Nanobody design against the ATPase epsilon subunit of Peptostreptococcus

The starting design was a 123-residue nanobody set against a largely β-strand surface of the Peptostreptococcus F-type H+-transporting ATPase subunit epsilon. All structures and binding effects here are computed estimates that only experiments could confirm. Residues are numbered sequentially along each chain, not by an antibody scheme.

Target sequence: MFKLKVVTPHKTFYDEIAEMVIFKTIVGDRAILRGHVPIVTGIKEGKLKIKKDGKFMYAEIGNGFVTVDPNSETVIVTERAEWGAEE

Starting nanobody: QVQLVESGGGLVQAGGSLRLSCTASGRSVSTLGMAWFRQAPGKERDRVSAITAPLGRTWYHDSVKGRFTISRDNAKNTVYLQMNSLKPEDTAVYYCAASLGYQIRSEEDVDYWGQGTQVTVSS

A model of the two together, with the target as the first chain:
């Protein structure tokens, strides 16, 4: 598990523990789990998947960036975010 | 763009029960963090119970745990607060609150408020 924060210009969309987060990049989908190496990379608009308590939650997000620090703390900054229906 | 309308408040004797309803329009309640707050006379507005989007995890203030139950009915686009074993200390205006984010932990998270419904518990 790791800390995940998803923020938009006007609101913190998600600020809780997660087991996994999956987002789109220009080179394909990426997954972050605890122990992932530190990175800073761009996010393409599209589906965001967050795993918590063994279940996936789905959101639509805009373009943005993700940072992962040495403690796996993950911050996604995006233009917009909105919950969607389950897959 | 989201509107919240509370109902179900009223006068009840101690030990009784009430069910509050909060019907949303403009957006599905399954995509909203939802909460009930209450404000007693002369006191600050406090969070009573909350339910997260989209998986529906619940939270209760210690003073109501075991007596109150938050639930939602996606078909009716409504969130409920079932209040059992009511005490005079539960007397307050109850407000429905909604957030576009995951959860409501405090008033700072709230994007939309209802007008409130009065609950009065007599001895």
């Amino acid at each position: 598990m790791f800390k995940l924060k998803v923020v938009t210009p006007h609101k913190t969309f998600y600020d809780e523990i997660a087991e996994m987060v999956i987002f789109k990049t220009i080179v394909g989908d990426r997954a972050i789990l605890r122990g992932h190496v530190p990175i800073v990379t761009g996010i393409k608009e599209g589906k965001l998947k967050i795993k918590k308590d063994g279940k996936f939650m789905y959101a639509e997000i805009g373009n943005g960036f993700v940072t992962v620090d040495p403690n796996s703390e993950t911050v996604i900054v995006t233009e917009r975010a909105e919950w969607g229906a389950e897959e | 763009q989201v509107q919240l309308v509370e109902s179900g408040g009223g006068l009840v004797q101690a030990g009784g029960s009430l069910r509050l309803s909060c019907t949303a329009s403009g957006r599905s309640v399954s995509t909203l963090g939802m909460a009930w707050f209450r404000q007693a006379p002369g006191k600050e507005r406090d969070r009573v119970s909350a339910i997260t989007a989209p998986l529906g995890r619940t939270w209760y203030h210690d003073s109501v745990k075991g007596r109150f139950t938050i639930s939602r009915d996606n078909a009716k686009n409504t969130v409920y607060l079932q209040m059992n074993s009511l005490k005079p200390e539960d007397t307050a205006v109850y407000y429905c609150a909604a957030s576009l984010g995951y959860q409501i932990r405090s008033e700072e998270d709230v994007d939309y408020w209802g007008q409130g419904t009065q609950v009065t518990v007599s001895s």

In CDR3, Tyr102 made a backbone-to-backbone hydrogen bond with target Phe13 and lay against Tyr14, Glu16, Lys52, Met57 and Trp83. Ser99, Asp109 and Asp111 of the same loop surrounded target Lys11. CDR2 covered the target's Lys55, Met57 and Trp83 and formed a salt bridge to its Asp53, while CDR1 reached its Glu82 and Trp83. Each mutant was compared with the parent sequence, meaning the best design up to that point.

Gly101→Phe, in CDR3, was strongly disfavored by the calculation. The glycine had only grazed target Lys11, Phe13 and Trp83, and the mutant had no reliable binding pose. A rigid aromatic ring probably did not fit so close to the target.

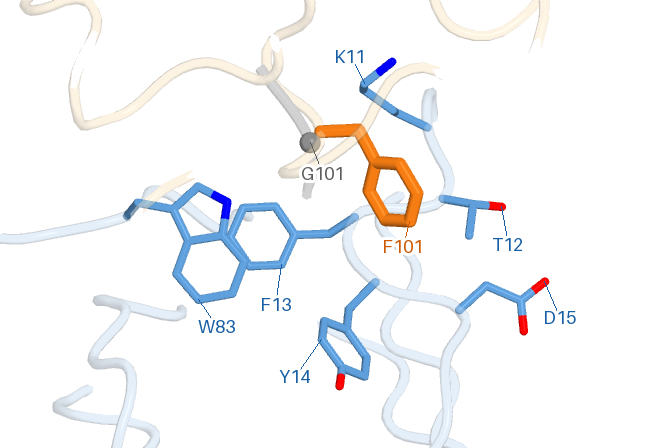
Gly101→Phe overlaid on the parent pose near target Lys11, Phe13 and Trp83, with the old side chain gray, the new one orange and target residues blue. These views use one predicted model apiece and draw its polar contacts as dashes; the description keeps to bonds found in a majority of the models.

Arg27→Trp/Leu100→Phe/Asp111→Glu ranked far lower than the parent sequence. Arg27 had formed a salt bridge with target Glu82 and Asp111 with Lys11, while Leu100 had made only glancing contact. The mutant could not be docked with confidence, and the loss could not be assigned to any one mutation.

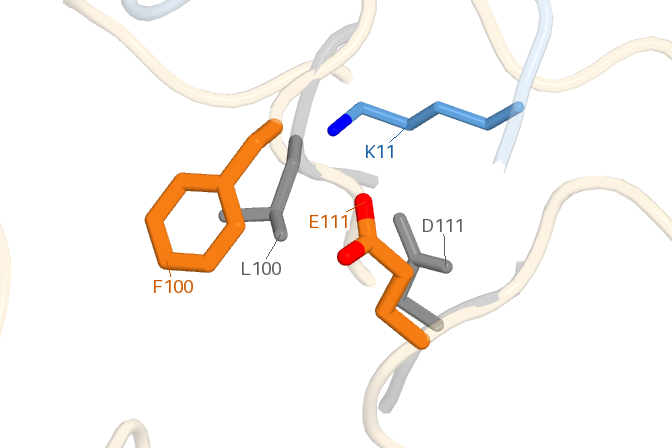
Leu100→Phe and Asp111→Glu with target Lys11.

Asp109→Ser, in CDR3, was predicted to be tolerated, with no real gain, and was not kept. Both residues hydrogen-bonded to target Lys11 through the backbone, which suggested that the negative charge was dispensable here.

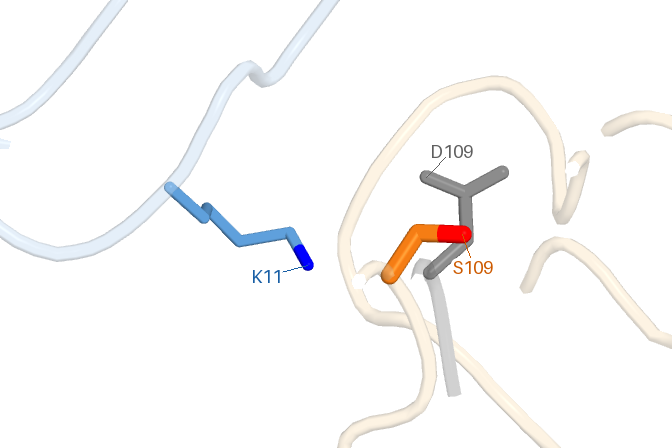
Asp109→Ser with target Lys11.

With Ser99→Thr, also in CDR3, predicted affinity increased, and the mutant became the parent sequence. Threonine preserved the hydrogen bond to target Lys11. Elsewhere, Gly101 gained a backbone hydrogen bond to target Trp83, and Leu55 came against target Lys52. The added methyl group may have steadied the loop while leaving the hydroxyl available.

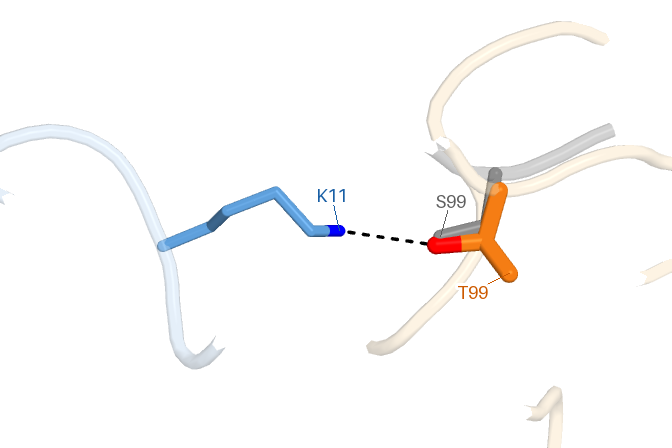
Ser99→Thr with target Lys11.

Arg27→Tyr, in CDR1, was predicted to be severely damaging. The salt bridge to target Glu82 gave way to a faint contact. A neutral ring was presumably a poor substitute for a long, positive side chain beside this acid.

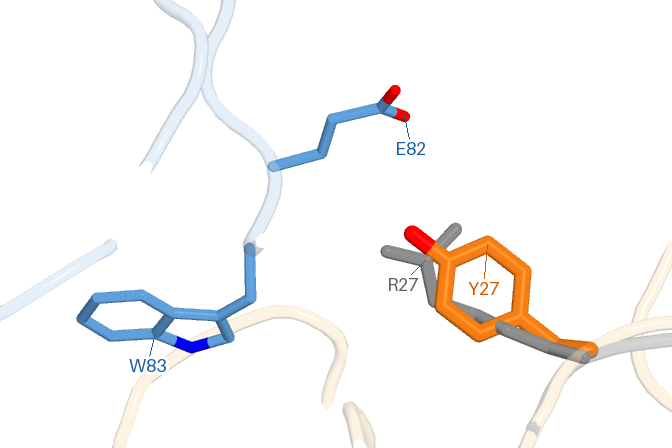
Arg27→Tyr with target Glu82 and Trp83.

The calculation favored Pro54→Ser, in CDR2, and it was carried forward. Proline had rested on target Met57 and Trp83, whereas serine touched only Met57. Neighboring Ala53 regained its packing on Trp83, and Tyr102 lost contact with target Lys52. These exchanges did not clearly explain the gain, though removing the proline ring may have let the loop settle better.

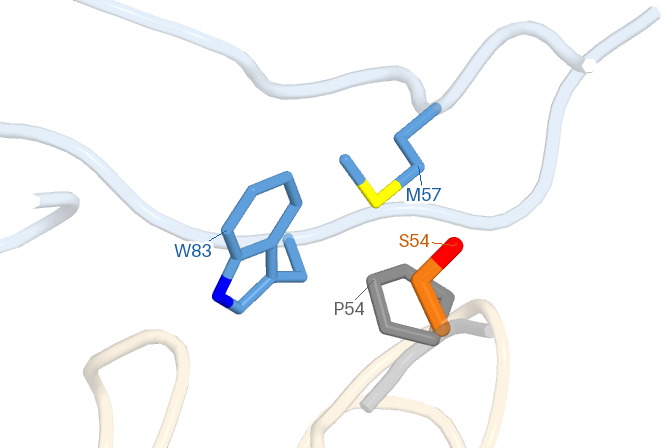
Pro54→Ser with target Met57 and Trp83.

For Leu55→Phe, in CDR2, predicted affinity decreased sharply. Leucine had nestled against target Lys52, Lys55 and Met57, and with phenylalanine no dependable complex emerged. The methionine and the hydrocarbon stems of the lysines apparently suited a branched aliphatic group better than a larger, flat ring.

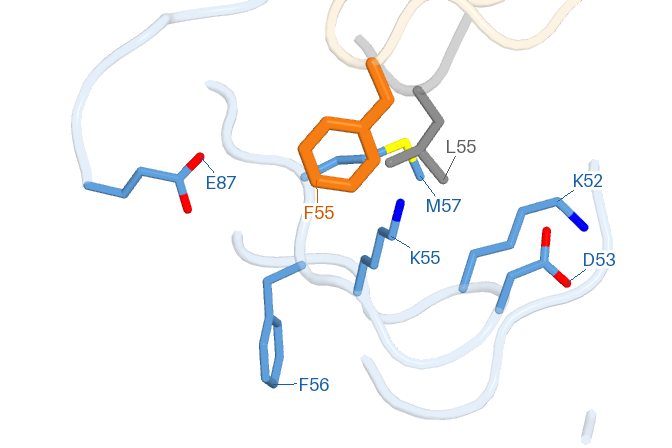
Leu55→Phe with target Lys52, Lys55 and Met57.

Asp109→Tyr ranked lower than the parent sequence. The backbone hydrogen bond to target Lys11 was lost, leaving only marginal contact. Since serine had been tolerated, the likely problem was bulk displacing the backbone rather than the missing charge.

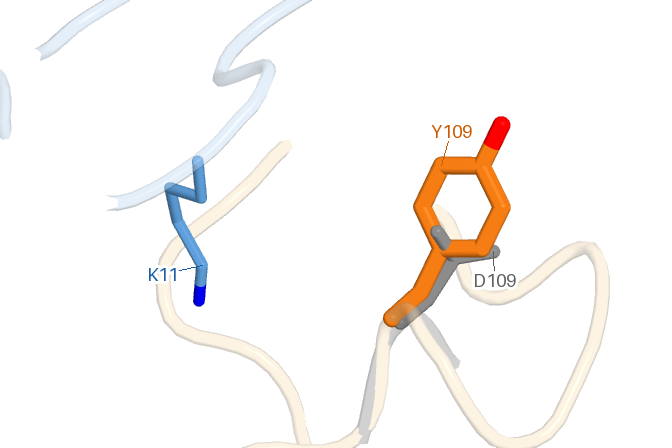
Asp109→Tyr with target Lys11.

Thr31→Leu, in CDR1, left predicted affinity essentially unchanged and was not adopted. Leucine kept the contact with target Trp83 and extended it to Gly84. Binder Arg105 gained a salt bridge to target Asp15, but Arg27 lost its bridge to Glu82, so gains and losses may have canceled. This also suggested that the broken bridge was not the whole explanation for Arg27→Tyr.

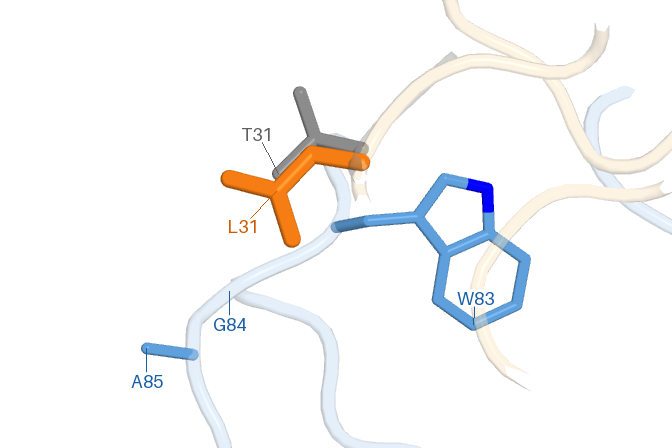
Thr31→Leu with target Trp83 and Gly84.

Asp111→Met, in CDR3, was heavily disfavored by the calculation. Aspartate had paired with target Lys11, and the mutant yielded no convincing pose. Methionine cannot balance a positive charge, so that salt bridge was probably an anchor.

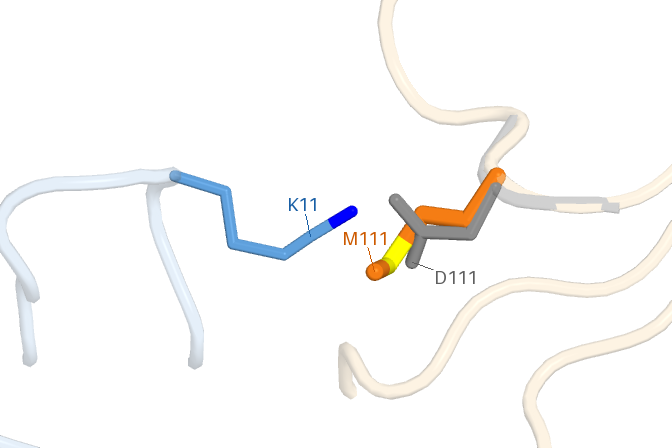
Asp111→Met overlaid on the parent pose beside target Lys11.

Leu55→Phe/Gly101→Ser/Arg105→His was predicted to be very damaging. In the parent sequence, Leu55 had covered its lysine and methionine patch, Gly101 had bonded to target Trp83, and Arg105 had engaged the target's Asp15 backbone and Glu16 side chain. The mutant's placement was uncertain. Leu55→Phe had been enough to cause this alone, so little could be learned about the other two mutations.

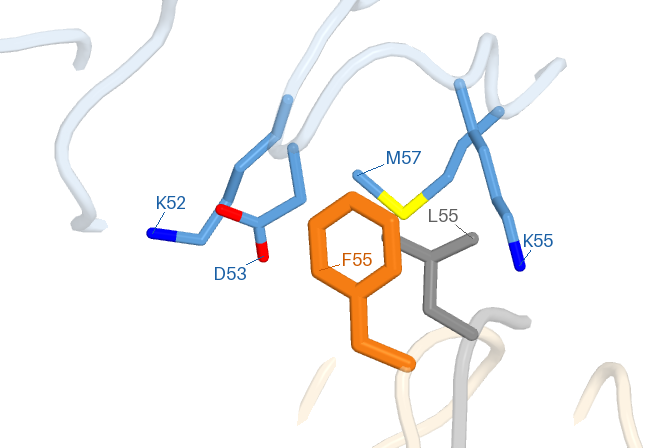
Leu55→Phe with target Lys52, Asp53, Lys55 and Met57.

Ala53→Asp, in CDR2, ranked much lower. The alanine methyl had sat against target Trp83, and aspartate left the nanobody without a well-defined pose. Pressing a carboxylate against the indole ring would probably cost it water without supplying a charged partner.

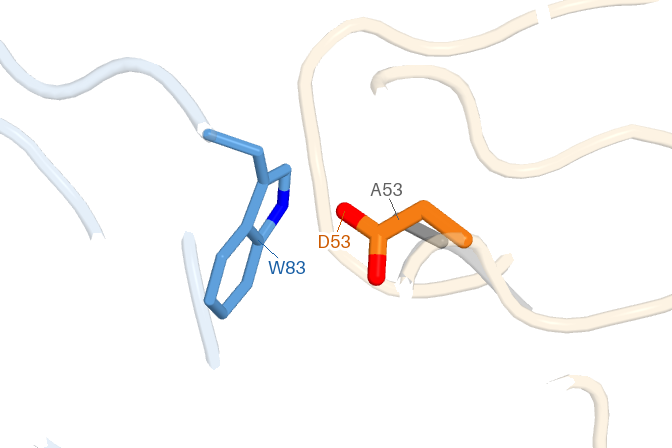
Binder Ala53→Asp overlaid on the parent pose beside target Trp83.

Predicted affinity decreased steeply with Tyr102→Val, in CDR3. Tyrosine had spanned target Tyr14, Glu16, Met57 and Trp83 while its backbone paired with Phe13. No trustworthy complex was obtained with valine, which could in principle make the backbone bond but was likely too short to fill the site.

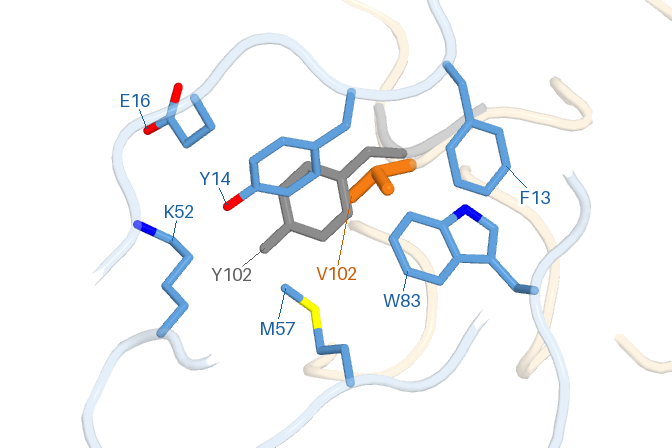
Tyr102→Val overlaid on the parent pose among target Phe13, Tyr14, Glu16, Lys52, Met57 and Trp83.

Arg57→Ser/Gln103→Arg/Arg105→Thr was predicted to be advantageous and became the parent sequence. In CDR3, Gln103 had only brushed target Asp15 and Glu16, whereas Arg103 formed a salt bridge with Glu16. It took over that role from position 105, where threonine made no lasting contact. In CDR2, Ser57 gave up the bridge to target Asp53, and Tyr102 recovered its contact with target Lys52. Arg57 had been near that lysine in the starting design, so its removal may have eased repulsion, but no mutant separated the three contributions.

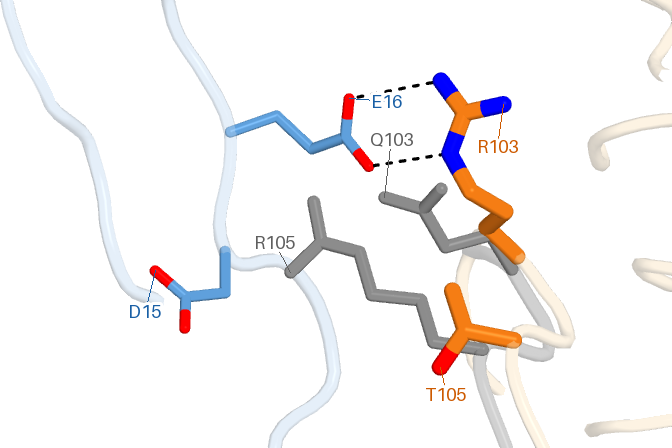
Gln103→Arg and Arg105→Thr with target Asp15 and Glu16.

The calculation disfavored Ser28→Thr/Ser54→Pro/Gly101→Val. Neither residue at CDR1 position 28 held a stable contact with the target, and proline again touched target Met57 and Trp83. Val101 leaned on target Lys11 and Phe13 in place of glycine's backbone bond to Trp83, and Thr99 lost its hydrogen bond to Lys11. Valine may have crowded this polar network, but the mutant also reversed a favored mutation at position 54, so the cause remained unresolved.

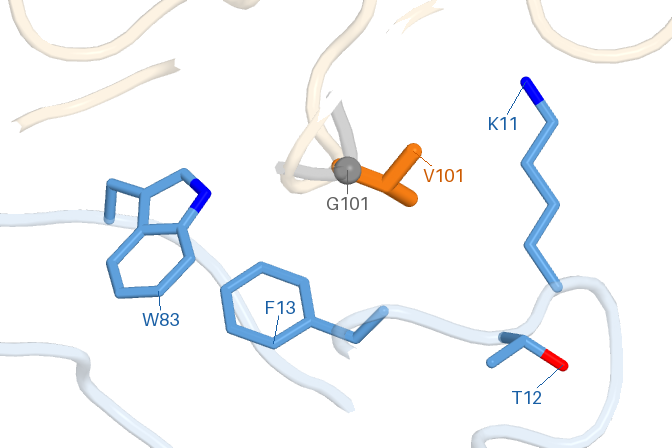
Gly101→Val with target Lys11, Thr12, Phe13 and Trp83.

Ala53→Met/Gly101→Phe/Arg103→His ranked far below the parent sequence. The original residues had supplied packing and a backbone bond to target Trp83 and the salt bridge to Glu16, and the mutant could not be placed reliably. Gly101→Phe had been severely damaging by itself in the earlier calculation and could account for this result, leaving the other mutations unjudged.

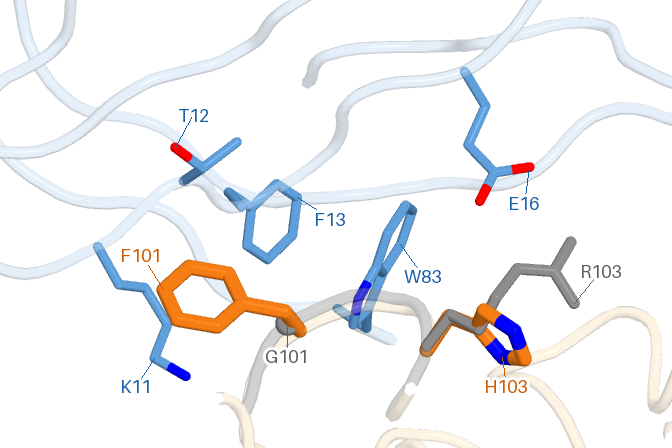
Gly101→Phe and Arg103→His overlaid on the parent pose near target Lys11, Phe13, Glu16 and Trp83.

The best design overall carried Pro54→Ser/Arg57→Ser/Ser99→Thr/Gln103→Arg/Arg105→Thr. It ranked far higher than the starting design, and its interface was predicted with confidence.

Final nanobody: QVQLVESGGGLVQAGGSLRLSCTASGRSVSTLGMAWFRQAPGKERDRVSAITASLGSTWYHDSVKGRFTISRDNAKNTVYLQMNSLKPEDTAVYYCAATLGYRITSEEDVDYWGQGTQVTVSS

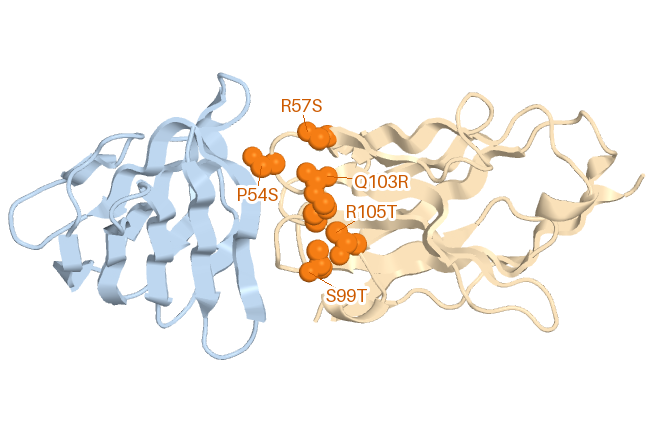
The whole final complex, with the target pale blue, the nanobody pale orange and side chains that differ from the start as orange spheres.

For this target, the predictions favor an interface centered on binder Tyr102, with its large aromatic side chain among the target's Tyr14, Glu16, Lys52, Met57 and Trp83 and its backbone paired with Phe13. Beside it they favor glycine at 101, whose backbone bonds to Trp83. Target Lys11 is best met by aspartate at 111, threonine at 99 and a small residue such as aspartate or serine at 109. The target's acids are matched by Arg27 at Glu82 and Arg103 at Glu16, the latter supported only in combination with Ser57 and Thr105. Against target Trp83, Met57 and the nearby lysines, the predictions favor a compact CDR2 with Ala53, Ser54 and Leu55, while position 31 accepts threonine or leucine. They argue against aromatic replacements at 27, 55, 101 and 109, a negative charge at 53, loss of the acid at 111 and a short side chain at 102.